Target, a PqqD family protein from Rothia: MEKQIDPLYLRAEHTAFVYETDLDDSQEGSDKLYLANLLTSELLVLEGSGPVIWDLLDEPKTANTLMTQVAETFEVSVETVEGPVLSFLSSLENQGFVQH

Starting nanobody, numbered sequentially along the chain: QVQLVESGGGLVQAGGSLRLSCAASRRTGAILVMAWFRQAPGKEREFVAKILIGLDRTTYGDSVKGRFTISRDKGKNTVYLQMDSLKPEDTAVYYCAARPVRFFFYSSDEYDYWGQGTQVTVSS

Predicted starting complex, target first:
């Protein structure tokens, strides 16, 4: 039976993270975000637009709200980011970093 | 497809200030990082400053920390470099550079787009 409500996505409770720019202010090319699932010890490195999308999940959001905010941030159409945002949410949920 | 145009360079006395601008045109495609580099005659290109567009986090080269400030206008494709307490060793051609967004893939540390550069000359 399909769900008919728009679930809120949020960062998983036992996730630690650090932006690389907070660790070392001398690195010219680094824009990484390091994630750790403290329950499973799983580690993930986000690059490119991933850190921005993670930053936007500082509050729970529906996928549609997240897509709109990502599109606004990068000044592109929602259609451009729909696939990438849904793929991001699915991938991080499968790895235990995002839930809904 | 981003074109970058720097402006605001010129001649200034030591201790003075200049503000460089970098306007990005052809707003097809998103920009993840805007940065400033500089190159003096006979020297390698040197990192000056960067700003991560979506995060608005900034990083500075050691030689300019505390004197230079990178910033941008919200909703504009323009980045600024405020250069204060200028020294003769800051004399260089300053280049604006941009790294595009690459969704959900490892990004290169390379900058794909570069401006033509603007000359800054600091006299003693």
């Amino acid at each position: 039976m399909e769900k008919q409500i728009d679930p809120l996505y949020l960062r998983a409770e036992h996730t630690a993270f650090v932006y690389e720019t907070d660790l070392d202010d001398s690195q010219e090319g680094s824009d990484k975000l390091y994630l750790a699932n403290l329950l499973t010890s799983e580690l993930l490195v986000l690059e490119g637009s991933g850190p921005v999308i993670w930053d936007l999940l500082d509050e729970p959001k529906t996928a549609n709200t997240l897509m709109t905010q990502v599109a606004e941030t990068f000044e592109v159409s929602v259609e451009t980011v729909e696939g990438p945002v849904l793929s991001f949410l699915s991938s991080l949920e499968n790895q235990g970093f995002v839930q809904h | 497809q981003v074109q970058l145009v720097e402006s605001g360079g010129g001649l200034v006395q030591a201790g003075g200030s200049l503000r460089l601008s970098c306007a990005a045109s052809r707003r097809t495609g998103a920009i993840l990082v805007m940065a400033w580099f500089r190159q003096a005659p006979g020297k390698e290109r040197e990192f000056v400053a960067k700003i991560l567009i979506g995060l608005d986090r900034t990083t500075y080269g050691d030689s300019v920390k505390g004197r230079f400030t990178i910033s941008r206008d919200k909703g504009k494709n323009t980045v600024y470099l405020q250069m204060d307490s200028l020294k003769p060793e800051d004399t260089a051609v300053y280049y604006c550079a941009a790294r595009p967004v690459r969704f959900f893939f490892y990004s290169s540390d390379e900058y794909d787009y570069w401006g033509q550069g603007t000359q800054v000359t600091v006299s003693s």

The nanobody's CDR3 lies against a largely hydrophobic, helical patch that includes target Ile53, Phe74, Val81 and Pro84. CDR2 covers target Tyr19, Pro51 and Val52 and, with the framework, meets an acidic stretch from Asp22 to Asp31. All structures and binding changes here are computed, not measured.

## Mutant 1

The edits are Phe103 to Ile, Phe104 to Leu and Ser107 to Leu. Both rings rest on the hydrophobic patch, and the Ser107 backbone hydrogen-bonds to target Glu47. Predicted binding seems far weaker than the start's. No reliable pose emerges, so the cause is unclear.

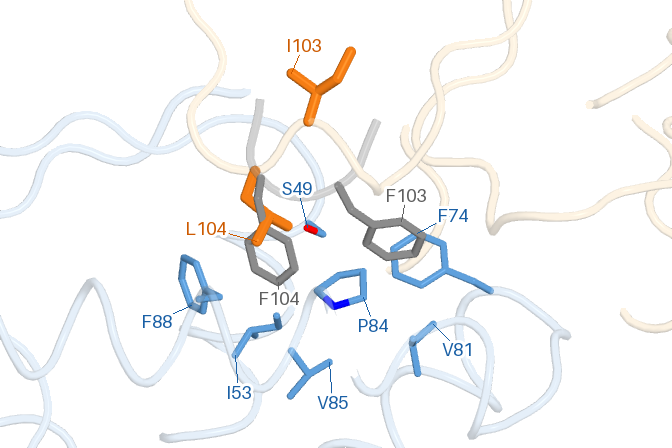
Phe103 to Ile and Phe104 to Leu near target Ile53, Phe74 and Pro84, with old side chains gray, new ones orange and the target blue. Only one of the repeated predictions is pictured each time, with dashes for its possible hydrogen bonds; the text counts only contacts that most of the models share.

## Mutant 2

This combines Arg57 to His, Phe103 to Leu and Tyr106 to Thr. Arg57 lies against target Tyr19, hydrogen-bonds to Thr21 and salt-bridges Asp22; Phe103 sits on the patch, and Tyr106 grazes target Glu47. The edits badly hurt modelled binding. The pose is uncertain, but a shorter, mostly neutral histidine would probably lose the salt bridge.

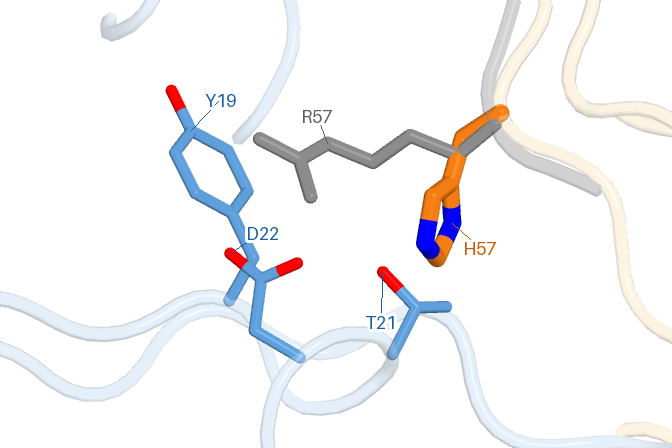
Arg57 to His, overlaid on the earlier pose, with target Tyr19, Thr21 and Asp22.

## Mutant 3

Here we have Leu52 to Phe, where the leucine touches target Asp31, and Ser107 to Arg, beside target Glu47. This mutant's computed binding is much weaker than the start's. It finds no convincing placement, so a nearby acid is evidently no guarantee that adding arginine will pay.

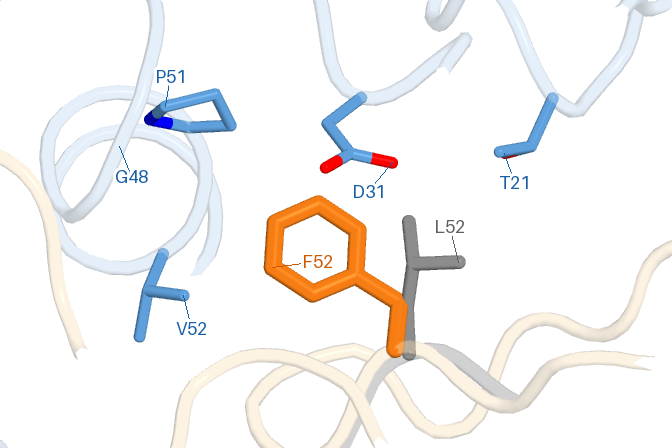
Leu52 to Phe near target Asp31, Gly48 and Val52.

## Mutant 4

Lys50 to Tyr joins Phe103 to Leu on the patch and Ser107 to Lys beside target Glu47. Lys50 hydrogen-bonds to the backbone of target Glu28. Predicted affinity looks far lower than the start's. The pose is unresolved, though removing Lys50's charge beside an acidic loop is plausibly costly.

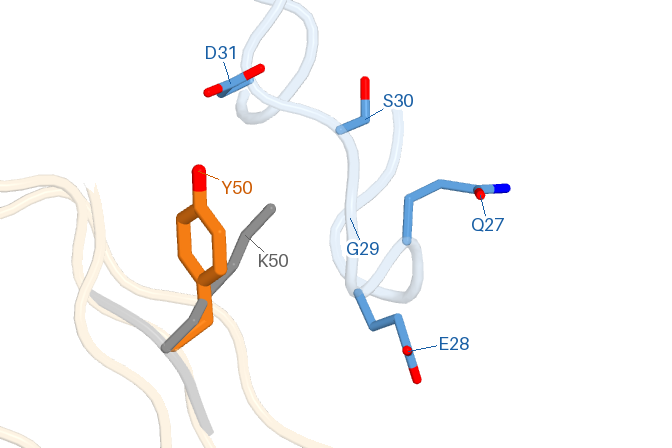
Lys50 to Tyr, overlaid on the earlier pose, with target Glu28 and Asp31.

## Mutant 5

Arg102 to Pro and Tyr106 to Ile replace residues that only brush target Gly48 and Ser49, and Glu47, respectively. The pair hurts modelled binding. Pro102 settles against target Gly48 and Ile106 remains peripheral, which hardly explains the loss; proline may restrict the loop unhelpfully.

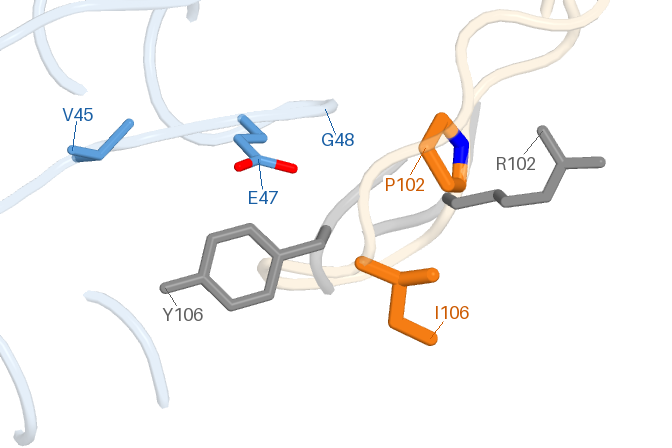
Arg102 to Pro and Tyr106 to Ile near target Val45, Glu47 and Gly48.

## Mutant 6

The edits are Leu55 to Arg, Phe104 to Leu and Phe105 to Trp. Leu55 nestles among target Tyr19, Pro51, Val52 and Asp55; Phe104 covers target Ile53 and Pro84, while Phe105 skims Glu47 and Gly48. Computed binding comes out much weaker than the start's. There is no dependable pose, but arginine may suit Leu55's mostly nonpolar surroundings poorly.

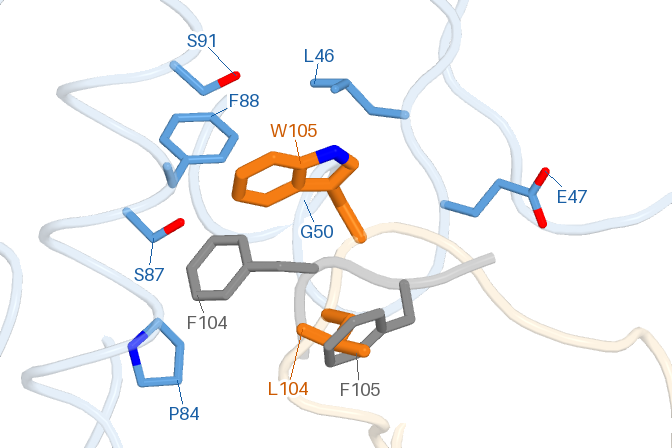
Phe104 to Leu and Phe105 to Trp near target Leu46, Pro84 and Phe88.

## Mutant 7

Phe104 to Gly removes the ring on target Ile53 and Pro84, and Tyr106 to Gly the one grazing Glu47. Predicted binding seems stronger than the start's, making this the best design so far, and both edits carry forward. The glycines make little contact, but binder Phe103 now also reaches target Val76 and Thr80, and Ser107 leans on target Glu47. A less bulky, more flexible loop probably seats its other residues better.

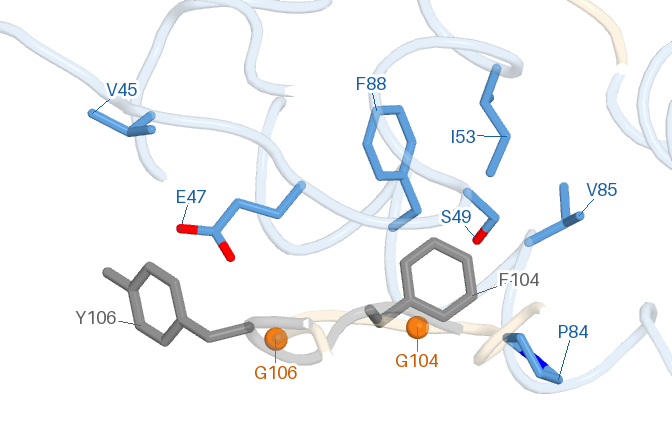
Phe104 to Gly and Tyr106 to Gly near target Glu47, Ile53 and Pro84.

## Mutant 8

Next come Leu55 to Ile, Pro100 to Leu and Phe103 to Ile. Leu55 occupies its site by target Pro51, Pro100 has no lasting contact, and Phe103 spans the patch. Together they sharply reduce modelled binding relative to mutant 7. No trustworthy pose remains to show which edit is responsible.

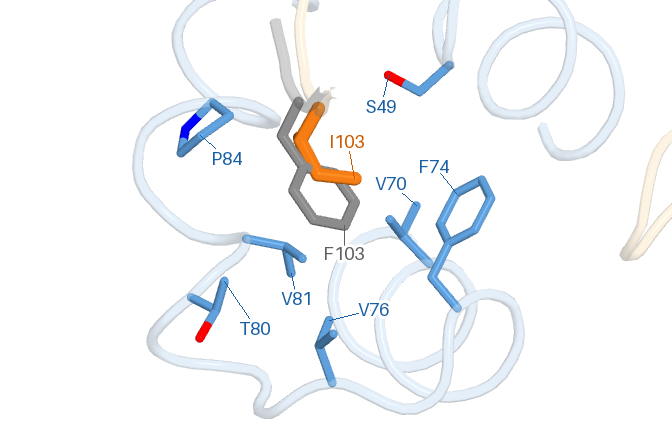
Phe103 to Ile near target Val70, Phe74, Val81 and Pro84.

## Mutant 9

This tries Leu32 to Ser, Leu55 to Phe and Arg102 to Asn. Leu32 rests on target Gly48 and Phe74, Leu55 holds its usual site, and Arg102 brushes target Ser49. Computed binding is much weaker than mutant 7's. Phe55 keeps the leucine's partners and Asn102 forms a backbone hydrogen bond with target Ser49, but Ser32 scarcely reaches target Phe74. Lost hydrophobic cover there is a plausible cause.

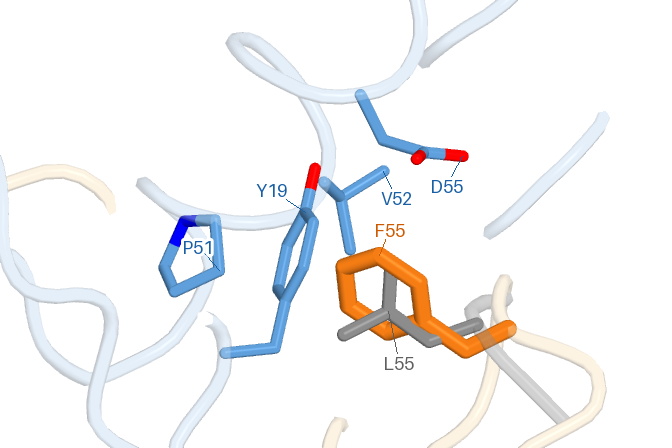
Leu55 to Phe among target Tyr19, Pro51, Val52 and Asp55.

## Mutant 10

Leu32 to Pro and Phe103 to Ile alter residues touching target Phe74, and Gly54 to Asn one skimming target Thr73. Predicted affinity appears far below mutant 7's. The pose is uncertain; adding proline and removing glycine could each strain the backbone.

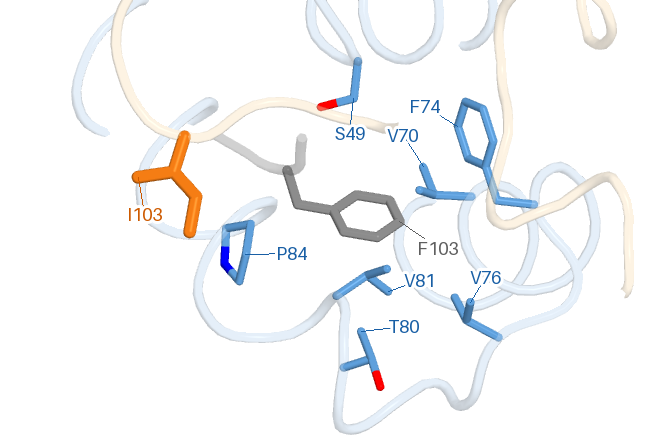
Phe103 to Ile, overlaid on the earlier pose, with target Phe74, Val81 and Pro84.

## Mutant 11

The edits are Arg26 to Ile, away from the interface, Leu52 to Tyr, at target Asp31, and Gly104 to Ser, near target Ser49 and Pro84. They greatly hurt modelled binding relative to mutant 7. Tyr52 adds contact with target Val52 and a hydrogen bond to the Gly48 backbone. However, Ser104 makes no steady contact, binder Phe103 loses target Val76, and Ser107 no longer leans on Glu47, suggesting that CDR3 has been unseated.

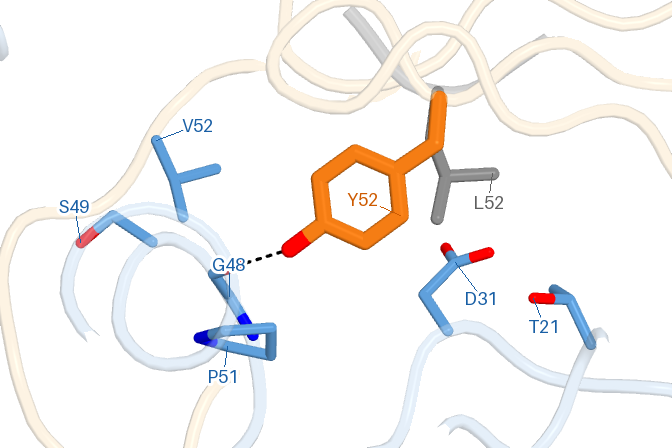
Leu52 to Tyr near target Asp31, Gly48 and Val52.

## Mutant 12

This combines Ala30 to Gly, Pro100 to Leu and Phe103 to Ile. Ala30 touches target Phe74, Pro100 has no steady partner, and Phe103 covers the patch. Computed binding is stronger than mutant 7's, so all three edits carry into the new best design so far.

Ile103 fits against target Val70, Phe74, Val81 and Pro84, while Leu100 stays off the interface. Gly30 makes only slight contact, but binder Arg27 now meets target Glu75 and hydrogen-bonds to the Phe74 backbone, perhaps because CDR1 has more freedom. Mutant 8 shares the edits at 100 and 103, so the contrast points to keeping Leu55, gaining Gly30, or both.

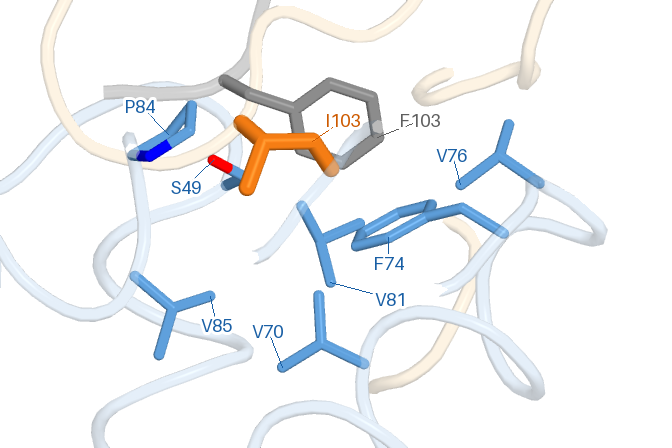
Phe103 to Ile near target Val70, Phe74, Val81 and Pro84.

## Mutant 13

Here the edits are Leu32 to Thr, Thr58 to Ile and Phe105 to Pro. Leu32 touches target Gly48 and Phe74, Thr58 grazes Thr21 and Asp25, and Phe105 by now lies on target Phe88, Ser91 and Leu92. Predicted binding seems far weaker than mutant 12's. Thr32 and Pro105 make only glancing contacts and Ile58 none that lasts, while binder Asp109 approaches target Asp31 and Glu47. Lost packing and charge repulsion probably both contribute.

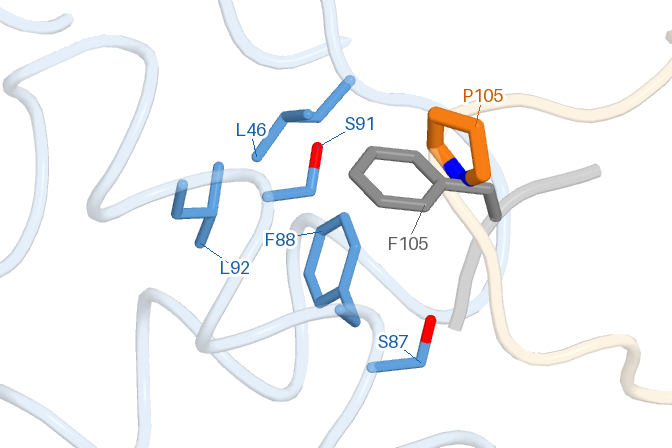
Phe105 to Pro near target Phe88, Ser91 and Leu92.

## Mutant 14

Ile31 to Leu changes a residue skimming target Phe74. Thr59 to Gln changes one that lies along target Asp25 to Gln27 and hydrogen-bonds to target Ser30. The pair hurts modelled binding relative to mutant 12. Leu31 stays marginal and Gln59 bonds to the target Ser26 backbone, but hydrogen bonds from binder Lys50 to target Glu28 and binder Asp62 to target Ser26 disappear. The longer glutamine may displace the acidic loop.

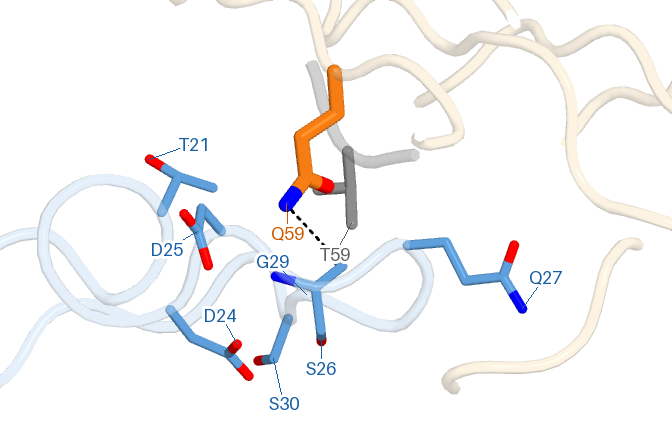
Thr59 to Gln near target Asp25, Ser26, Gln27 and Ser30.

## Mutant 15

Gly30 to Ser, near target Phe74 and Val76, accompanies Leu55 to Tyr, at the site by target Pro51. This mutant's computed binding is much weaker than mutant 12's. It has no clear pose; either larger residue might crowd its surroundings.

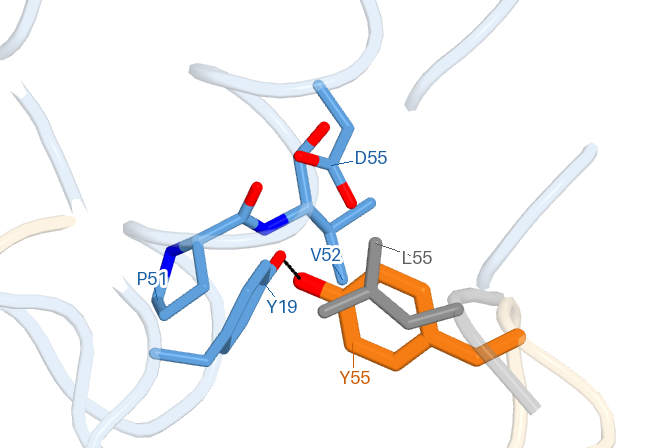
Leu55 to Tyr among target Tyr19, Pro51, Val52 and Asp55.

## Mutant 16

The edits are Leu55 to Tyr, Arg57 to Ala and Ile103 to Met. The old residues contact target Pro51, Asp22 and the hydrophobic patch, respectively. Predicted affinity looks far lower than mutant 12's. No credible pose emerges, though alanine cannot supply arginine's salt bridge.

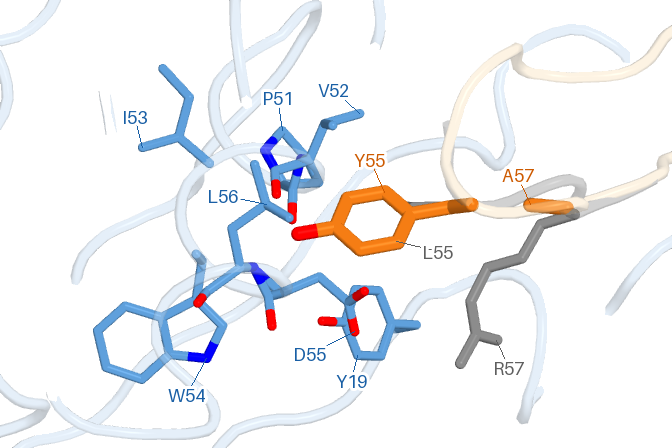
Leu55 to Tyr and Arg57 to Ala, overlaid on the earlier pose, with target Tyr19, Pro51 and Asp55.

## What the target wants

The best design overall is mutant 12, predicted to bind far better than the start: QVQLVESGGGLVQAGGSLRLSCAASRRTGGILVMAWFRQAPGKEREFVAKILIGLDRTTYGDSVKGRFTISRDKGKNTVYLQMDSLKPEDTAVYYCAARLVRIGFGSSDEYDYWGQGTQVTVSS

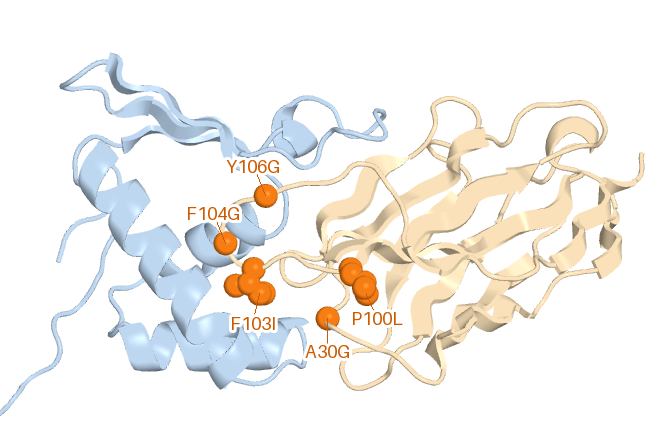
The final complex, target pale blue and binder pale orange, with side chains that differ from the start as orange spheres.

The predictions favor hydrophobic side chains at binder positions 32, 101 and 103 around target Phe74, with Ile or Phe workable at 103, and Phe105 against target Phe88 and Leu92. They favor keeping Leu55 by target Pro51 and Val52, since every mutant replacing it fares much worse. Glycines at 30, 104 and 106 accompany the gains, probably by letting the loops settle.

The target's acids are matched by basic binder residues: Arg27 with Glu75, Lys50 with Asp31, Arg57 with Asp22 and Lys65 with Asp25. Small polar residues suit binder position 59, along the acidic loop, and 107, at target Glu47.

Edits always came in groups, so individual blame remains an inference. Still, the predictions argue against shrinking Leu32, placing aromatics at 52, enlarging 59 or 107, putting proline at 102 or 105, and removing the charges at 50 and 57.